# An antibody Fv against thiamine biosynthesis protein S

The starting design is an antibody Fv that sits across a strand and a helix of thiamine biosynthesis protein S from diatoms (Bacillariophyta). Every structure and change in binding described here comes from computation, not measurement.

Target: MKIKHNIMNKIQKFKSFWFNGEKYLSSNHKLSIYDLINYFNYNPSLLVVEYNKFIVVKKNWKKIVIKDNDKIEILTIVGGG

Starting design: VH: QVQLVQSGAEVKKPGSSVKVSCKASGGTLRGTDISWVRQAPGQGLEWMGWIFQFLVLANYAQKFQGRVIITADESSNTAYMELNSLKSEDTAVYYCAKSRDYYDKAGGPGGRTLLAIWGQGTMVTVSS VL: DIVLTQTPLSLPVSLGDQASISCRSSQSLVNPLGGIQMHWYLQKPGQSPKLLIYKVSNRASGVPDRFSGSGSGTDFTLKISRVEAEDLGVYFCSQGTQTPRVTFGAGTKLELK

Here is the predicted structure of the unmutated complex.
């Protein structure tokens, strides 16, 4: 009982979100869409970001701070030819 | 040369928790990926999870969701792995391992999953 | 999860033999955004794993050229042209196609006959 309660308290200090179907945890309250794109080293010219079912244009990636339970999908643009 | 030095061996009872530390020297954890990998006696390697300290971003293997907490402390240049609700099956050597700080030689894009530098390991024994 | 199957699990050799270790993945490791994140580690008795080969075929610093890696798609091979005593231990393949996740093969124990 006591151990389970302590684990839940520690986990609840982290926000969680979904990125391409995988769950991530972070206590960084300033984590942005841009930070994720840059970490994963995607080519920004070849992708579309879907944030909670809405398309987000590149100029807004640094402005959107990821919140608890957010869902983010990266769709790569592989065509053209 | 970056080195990872882990905390010493621990003997634990079932139901308790363990927190293993991994101190980096010769470089900072801030721009690096740290993974935790365990190895039960006579068994193979099992990835537990990872943290990228710069973004304070973590991801865990499904098997350990809810039991593992991976953190890092920039001021002490130390990463931590805490495993809760220990069972005898958790008896293993626990390793921290680090990717390179950048991708120009070993990694390149997607090379963050290259475990280039390993700590010496920490034996955790869980027995009644 | 991507499963890596190593064969053989035990490889008894005499010193000077050629050795060959296979690692097969349950799905293609080709990544259109980057190189194939398939690596080999050697764990000598009583030691931590150490990086041996990265991105299929690149030797890590200090690794002798008797070690070579090859493969593509789902099939990968590590070869040792002439086994020396210092090569004995357990070899693990790994893949990291879905950053940050890593999976390992079960290991191949290279041991003296």
């Amino acid at each position: 009982m006591k151990i389970k309660h302590n684990i839940m308290n520690k986990i609840q200090k982290f926000k969680s979100f979904w990125f391409n179907g995988e769950k991530y945890l972070s206590s960084n309250h300033k984590l942005s869409i841009y930070d994720l794109i840059n970490y994963f080293n995607y080519n920004p010219s070849l992708l579309v970001v879907e944030y909670n079912k809405f398309i987000v244009v590149k100029k807004n990636w640094k402005k959107i701070v990821i919140k608890d339970n957010d869902k983010i999908e990266i769709l790569t643009i592989v065509g053209g030819g | 040369q970056v080195q990872l030095v882990q905390s010493g061996a621990e003997v634990k009872k079932p139901g308790s928790s363990v927190k293993v530390s991994c101190k980096a020297s010769g470089g900072t954890l801030r721009g690096t990926d740290i993974s935790w990998v365990r190895q039960a006696p006579g068994q193979g390697l099992e990835w537990m999870g990872w943290i990228f300290q710069f973004l304070v971003l973590a991801n865990y293997a499904q098997k350990f969701q809810g039991r593992v907490i991976i953190t890092a402390d920039e001021s002490s240049n130390t990463a931590y792995m805490e495993l809760n609700s220990l069972k005898s099956e958790d008896t293993a050597v626990y390793y921290c391992a680090k990717s390179r700080d950048y991708y120009d030689k070993a990694g390149g894009p997607g090379g963050r999953t290259l475990l280039a530098i390993w700590g010496q390991g920490t034996m955790v024994t869980v027995s009644s | 999860d991507i499963v890596l199957t190593q064969t053989p699990l035990s490889l008894p050799v005499s010193l000077g033999d050629q050795a060959s270790i296979s690692c097969r993945s349950s799905q293609s490791l080709v990544n259109p955004l980057g190189g194939i994140q398939m690596h080999w580690y050697l764990q000598k008795p009583g030691q931590s794993p150490k990086l041996l080969i990265y991105k299929v075929s690149n030797r890590a610093s200090g690794v002798p050229d008797r070690f070579s890696g090859s493969g593509s798609g789902t099939d990968f091979t590590l070869k040792i042209s002439r086994v020396e005593a210092e090569d004995l231990g357990v070899y693990f393949c790994s893949q990291g196609t879905q950053t940050p996740r890593v999976t390992f093969g079960a290991g191949t124990k290279l041991e003296l006959k």

Numbering is sequential along each chain and follows no antibody scheme. CDR-H2 runs alongside the target strand, with heavy-chain A58 pairing backbone to backbone with target L25. On the helix, target Y39 is surrounded by heavy-chain D33, W50, F52 and R112. CDR-L3 covers target Y24 and F40, light-chain R101 forms a salt bridge with target E22, and light-chain L33 rests against target Y42.

## CDR-H3 and the target's strand

Heavy-chain G110S gives stronger predicted binding. Neither glycine nor serine keeps a steady contact with the target, so the contacts do not explain the gain. Serine may restrict the flexibility of CDR-H3. This design becomes the current lead.

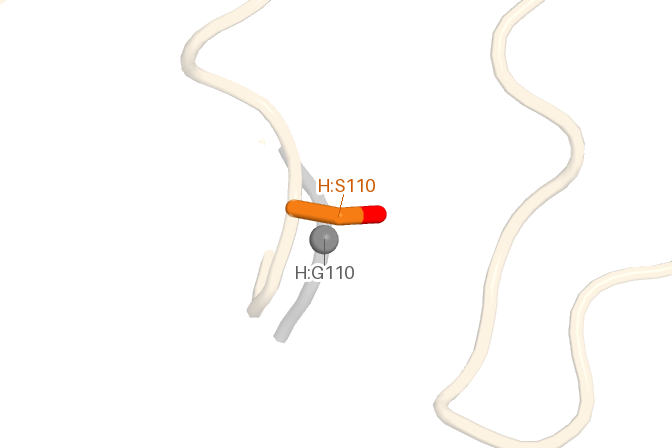
Heavy-chain G110S is shown with the old side chain in gray and the new in orange; target residues, blue in close-ups, are too distant to appear here. The close-ups each come from a single predicted structure, whose polar contacts are dashed; the text follows the consensus of the predictions, so the two can differ.

Heavy-chain A58L with light-chain T99N brings a predicted gain, and both swaps are carried forward. The leucine keeps the backbone bond to target L25 and adds hydrophobic packing against target F14 and L25. Where threonine leaned on target Y39 and F40, asparagine keeps F40 and hydrogen-bonds to target Y24 through both backbone and side chain. The pose shifts: light-chain L33 now also reaches target I74 and T76, while heavy-chain L57 and N59 come off target Y24. Either swap could account for the gain.

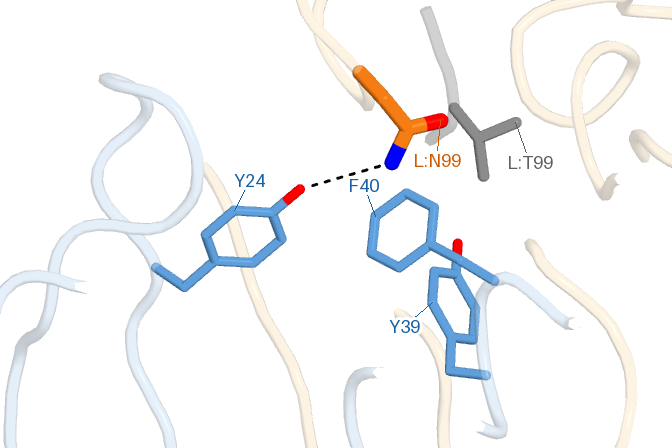
Light-chain T99N is shown with target Y24, Y39 and F40.

## The CDR-H2 tip and CDR-L1

With heavy-chain V56Y/G107T, predicted binding is weaker. Tyrosine repeats what valine does, bonding through its backbone to target S26 and lying against target N28. Threonine loses only the glycine's glancing touch on target N41. These small differences do not explain the loss, and the current lead stands.

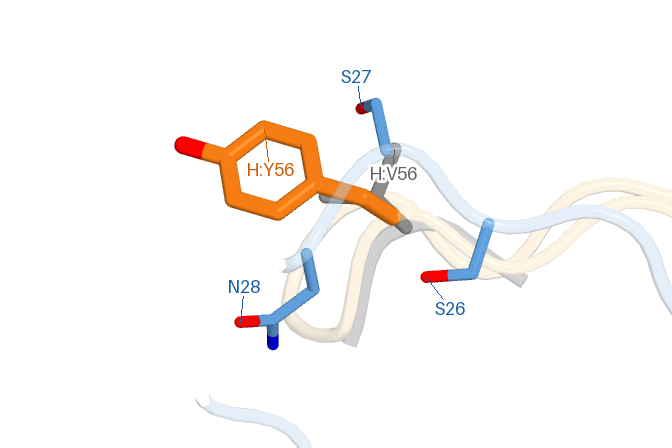
Heavy-chain V56Y is shown with target S26, S27 and N28.

Heavy-chain L55N/Y103N produces a large predicted loss. The leucine nestles against target L31 and D35, with its backbone bonded to target N28. Asparagine gives this up for backbone bonds to target S27, and heavy-chain D33 and W50 lose hold of target Y39. Heavy-chain position 103 makes no lasting contact either way, so the likelier cause is the removal of a nonpolar anchor beside the helix.

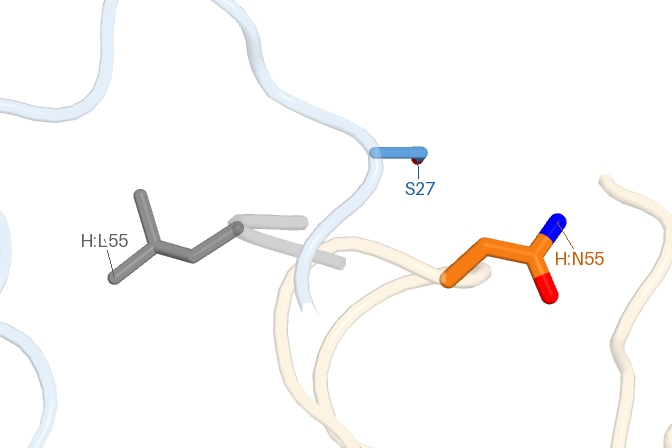
Heavy-chain L55N is shown with target S27, the old binder overlaid on the new pose.

Light-chain L33N reduces predicted binding. Leucine covers a patch formed by target Y42, I74 and T76, whereas asparagine finds no stable partner, probably because an amide is a poor match for this largely nonpolar surface. Hydrogen bonds from heavy-chain R112 to the target Y39 backbone and from the light-chain N99 side chain to target Y24 also disappear.

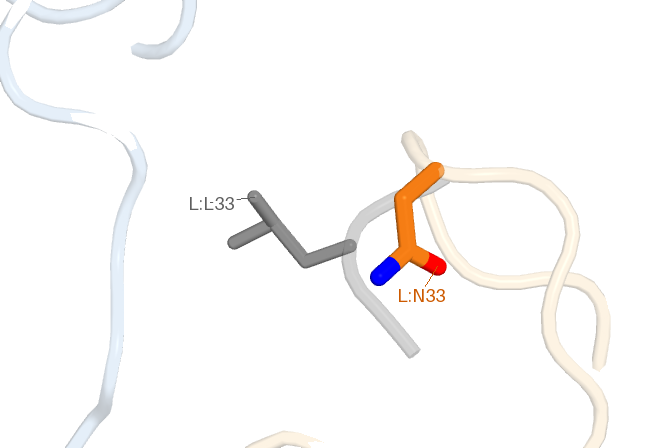
Light-chain L33N is shown with the old binder overlaid on the new pose and no target residue near enough to draw.

Combining heavy-chain N59D with light-chain L33F makes the Fv much less likely to bind, by the model. The complex cannot be placed reliably, so any explanation rests on the old contacts. Heavy-chain N59 bonds to the backbone of target K23, and aspartate could not replace it as a hydrogen donor. Phenylalanine might also be too bulky for the leucine's patch.

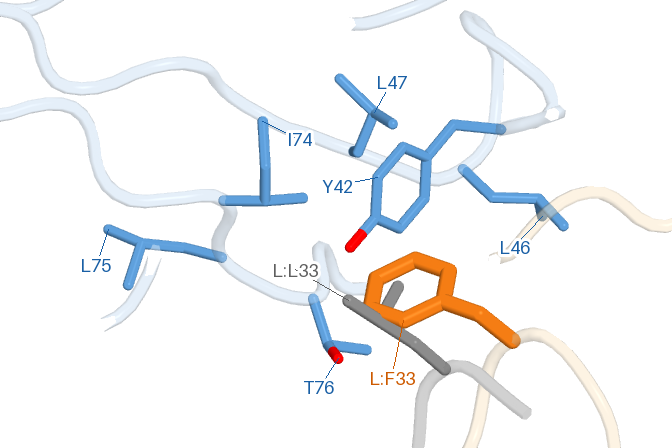
Light-chain L33F is shown with target Y42, L46, L47, I74, L75 and T76.

## CDR-L3 and CDR-H2 along the strand

Predicted binding is essentially unchanged by heavy-chain Y103D with light-chain Q98N, and neither is kept. Heavy-chain position 103 still does not engage the target, and the shorter light-chain amide lies against target E22 just as glutamine does. This tolerance supports the idea that heavy-chain L55N drove the earlier loss.

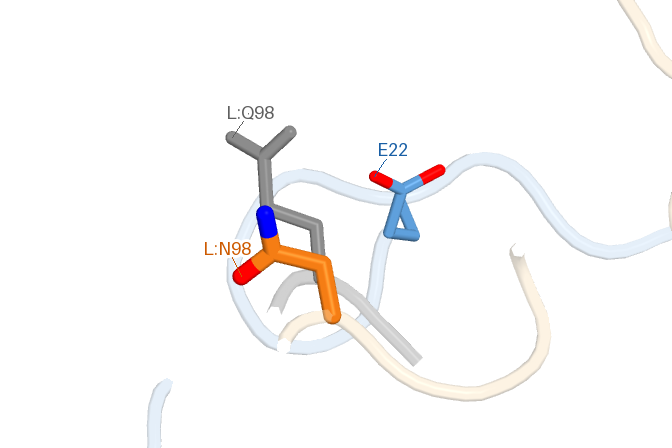
Light-chain Q98N is shown with target E22.

Heavy-chain L55R with light-chain Q98Y gives far weaker predicted binding. Arginine leaves target L31 and D35 for F14, and its backbone bonds to target S27, as the asparagine's did. The tyrosine gives up target E22 and only grazes target Y42. Heavy-chain D33 also loses its packing on target Y39. The CDR-H2 tip again seems displaced, though the tyrosine may share the blame.

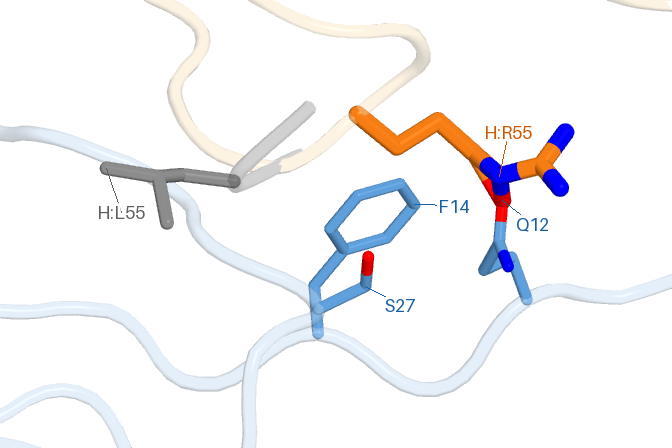
Heavy-chain L55R is shown with target Q12, F14 and S27, the old binder overlaid on the new pose.

Heavy-chain L55E/L57F sharply reduces predicted binding, and no trustworthy arrangement of the complex emerges. In the current lead, these two leucines together cover target F17, L31, D35 and L36. Glutamate would bring a negative charge close to target D35, and phenylalanine could crowd the hydrophobic surface, but both explanations are conjecture.

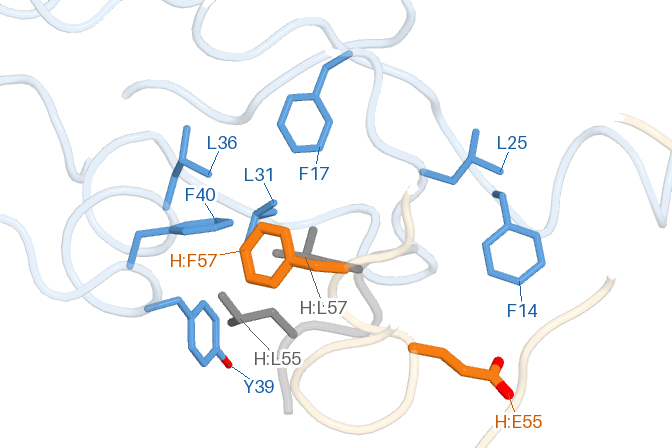
Heavy-chain L55E/L57F is shown with target F14, F17, L25, L31, L36, Y39 and F40.

Light-chain N99L is a predicted loss. Leucine preserves the backbone bond to target Y24 and the packing on target F40, but cannot make the side-chain hydrogen bond to Y24. Since the two residues are similar in size, this single swap suggests that the polar bond matters even among aromatic neighbours.

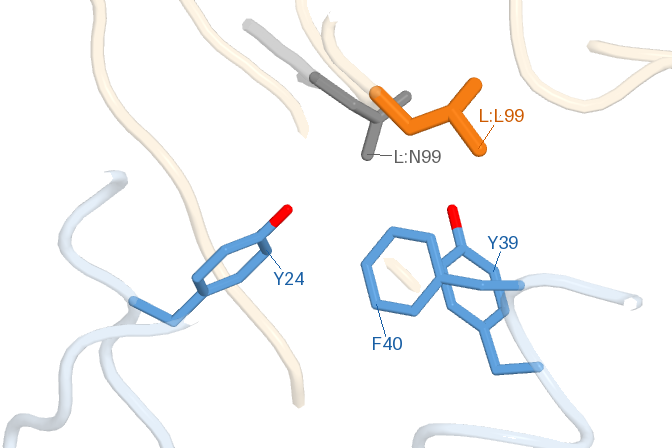
Light-chain N99L is shown with target Y24, Y39 and F40.

For heavy-chain G108Y with light-chain R101L, predicted binding is much weaker. Leucine still touches target E22, but the salt bridge is gone. The tyrosine makes no persistent contact where glycine brushed target N41. Losing the charge pair is a plausible cause, although replacing a glycine may also distort CDR-H3, where heavy-chain P109 loses target Y42.

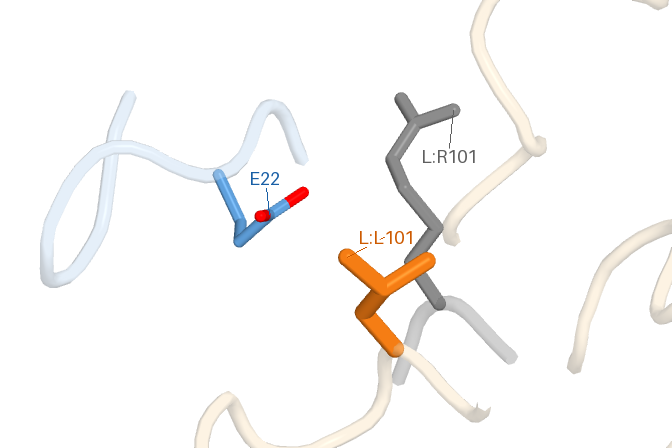
Light-chain R101L is shown with target E22.

Heavy-chain V56E with light-chain Q98R improves predicted binding, and this design becomes the current lead. Glutamate retains valine's contacts with target S26 and N28 and adds a hydrogen bond to target S27, a good use of a carboxylate beside a polar loop. Arginine lies against target E22 as glutamine did. Its positive charge may help, though no salt bridge appears, and the two contributions cannot be separated.

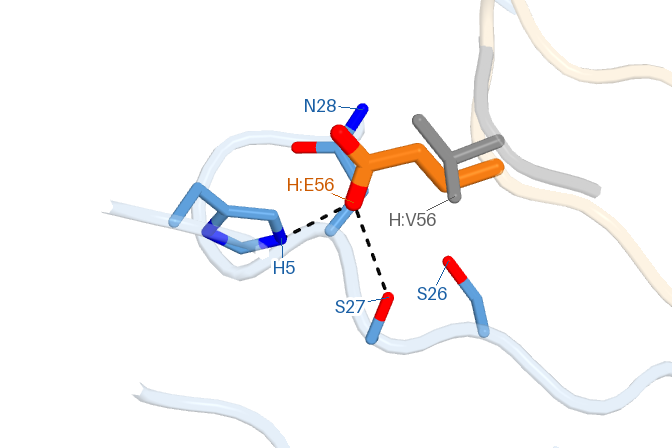
Heavy-chain V56E is shown with target H5, S26, S27 and N28.

## Around the target's helix

Heavy-chain G108N/A116D leaves predicted binding about the same and is not carried forward. The glycine only skims target F40 and N41, and neither new residue settles against the target. These CDR-H3 positions appear to tolerate the polar pair without profiting from it.

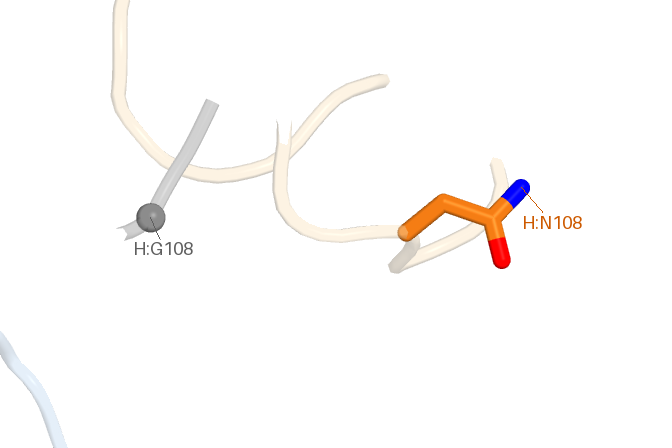
Heavy-chain G108N is shown with the old binder overlaid on the new pose and no target residue within drawing range.

Heavy-chain D33P with light-chain P32L brings a large predicted loss. Aspartate both hydrogen-bonds to target Y39 and presses against it, while proline scarcely reaches it. The new leucine makes firmer contact with target T76, but its neighbour, light-chain L33, loses that same residue. Light-chain N99 also drops its side-chain bond to target Y24.

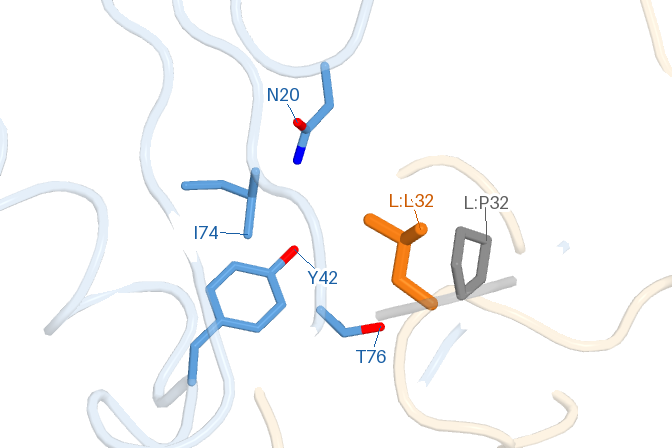
Light-chain P32L is shown with target N20, Y42, I74 and T76.

With heavy-chain D33P alone, predicted binding is again far weaker, so this swap is sufficient for a large loss. Proline does sit against target Y39 here, but cannot hydrogen-bond to it. Light-chain N99, whose side chain bonds to both target Y24 and Y39 in the current lead, loses both bonds. The aspartate may hold target Y39 within a polar network spanning the two chains, though proline could also alter the CDR-H1 backbone.

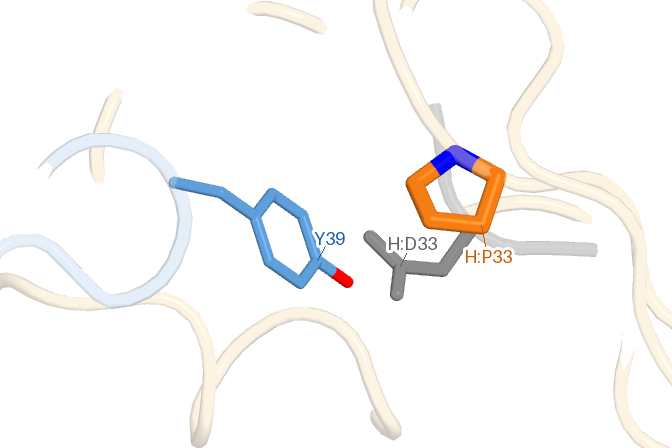
Heavy-chain D33P is shown with target Y39.

Light-chain N99D weakens predicted binding. Aspartate keeps the backbone bond to target Y24 and the contact with target F40, yet loses the side-chain bonds to target Y24 and Y39. It has nearly the shape of asparagine but lacks the amide donor. Together with the leucine result, this points to a preference for the amide.

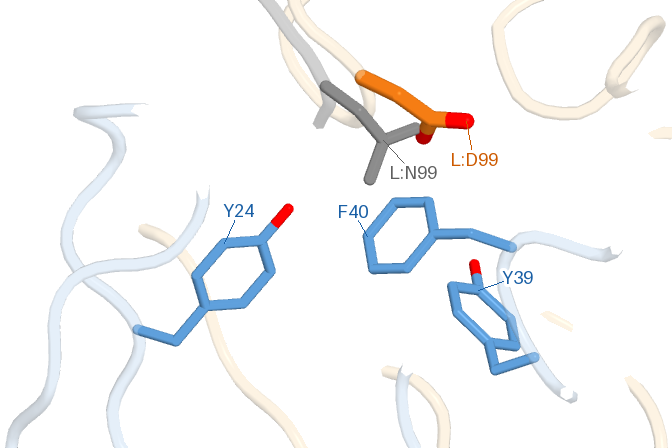
Light-chain N99D is shown with target Y24, Y39 and F40.

Heavy-chain L55T makes the design less likely to bind, by the model. Leucine contacts target L31, D35 and Y39 in the current lead, whereas threonine turns to target F14 and hydrogen-bonds with target S27. Heavy-chain E56 trades its bond to target S27 for bonds to N28 and Y39, and heavy-chain D33 loses its own bond to Y39. The new polar contacts apparently do not repay the lost packing.

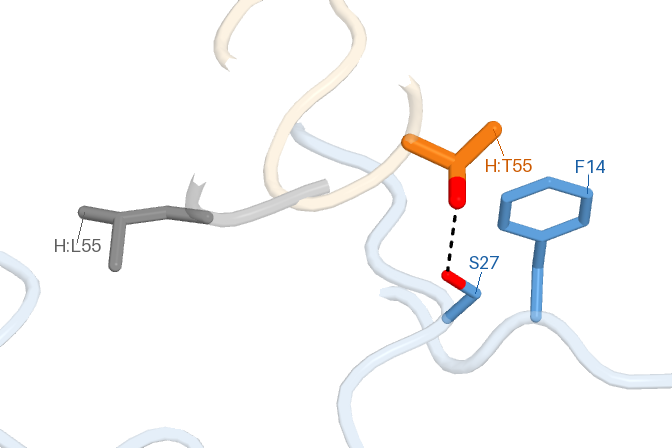
Heavy-chain L55T is shown with target F14 and S27, the old binder overlaid on the new pose.

## The interface as a whole

The best design carries heavy-chain V56E/A58L/G110S and light-chain Q98R/T99N. Its predicted binding is far stronger than that of the starting design, and its interface is modelled with confidence.

Final design: VH: QVQLVQSGAEVKKPGSSVKVSCKASGGTLRGTDISWVRQAPGQGLEWMGWIFQFLELLNYAQKFQGRVIITADESSNTAYMELNSLKSEDTAVYYCAKSRDYYDKAGGPSGRTLLAIWGQGTMVTVSS VL: DIVLTQTPLSLPVSLGDQASISCRSSQSLVNPLGGIQMHWYLQKPGQSPKLLIYKVSNRASGVPDRFSGSGSGTDFTLKISRVEAEDLGVYFCSQGTRNPRVTFGAGTKLELK

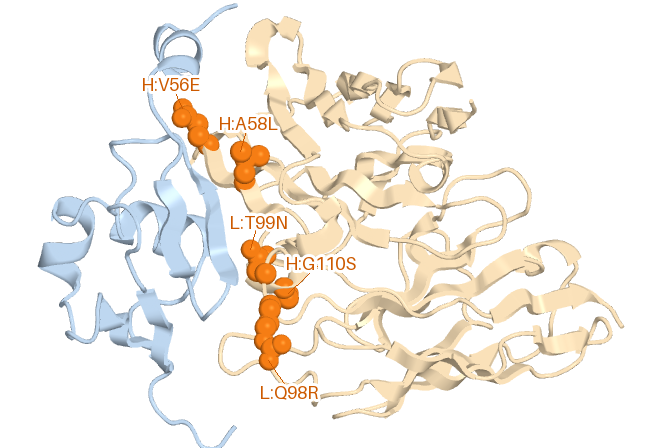
The final complex is shown with the target in pale blue, the binder in pale orange and the side chains that differ from the start as orange spheres.

The predictions favor a binder that pairs with the backbone of the target's strand while enclosing target Y39 on the helix. Single swaps give the clearest preferences: aspartate at heavy-chain 33 and asparagine at light-chain 99 to hydrogen-bond with the target's tyrosines, leucine at heavy-chain 55 against target L31, D35 and Y39, and leucine at light-chain 33 against target Y42, I74 and T76.

Paired swaps suggest, less firmly, leucine at heavy-chain 58 over target F14 and L25, glutamate at heavy-chain 56 beside target S27, and arginines at light-chain 98 and 101 near target E22. They also argue for retaining heavy-chain L57 and N59. Serine at heavy-chain 110 is favored without a contact to explain it.

By the model, the changes to avoid are polar or charged replacements for heavy-chain L55, a polar replacement for light-chain L33, proline at heavy-chain 33, loss of the amide at light-chain 99 and, probably, loss of the salt bridge to target E22.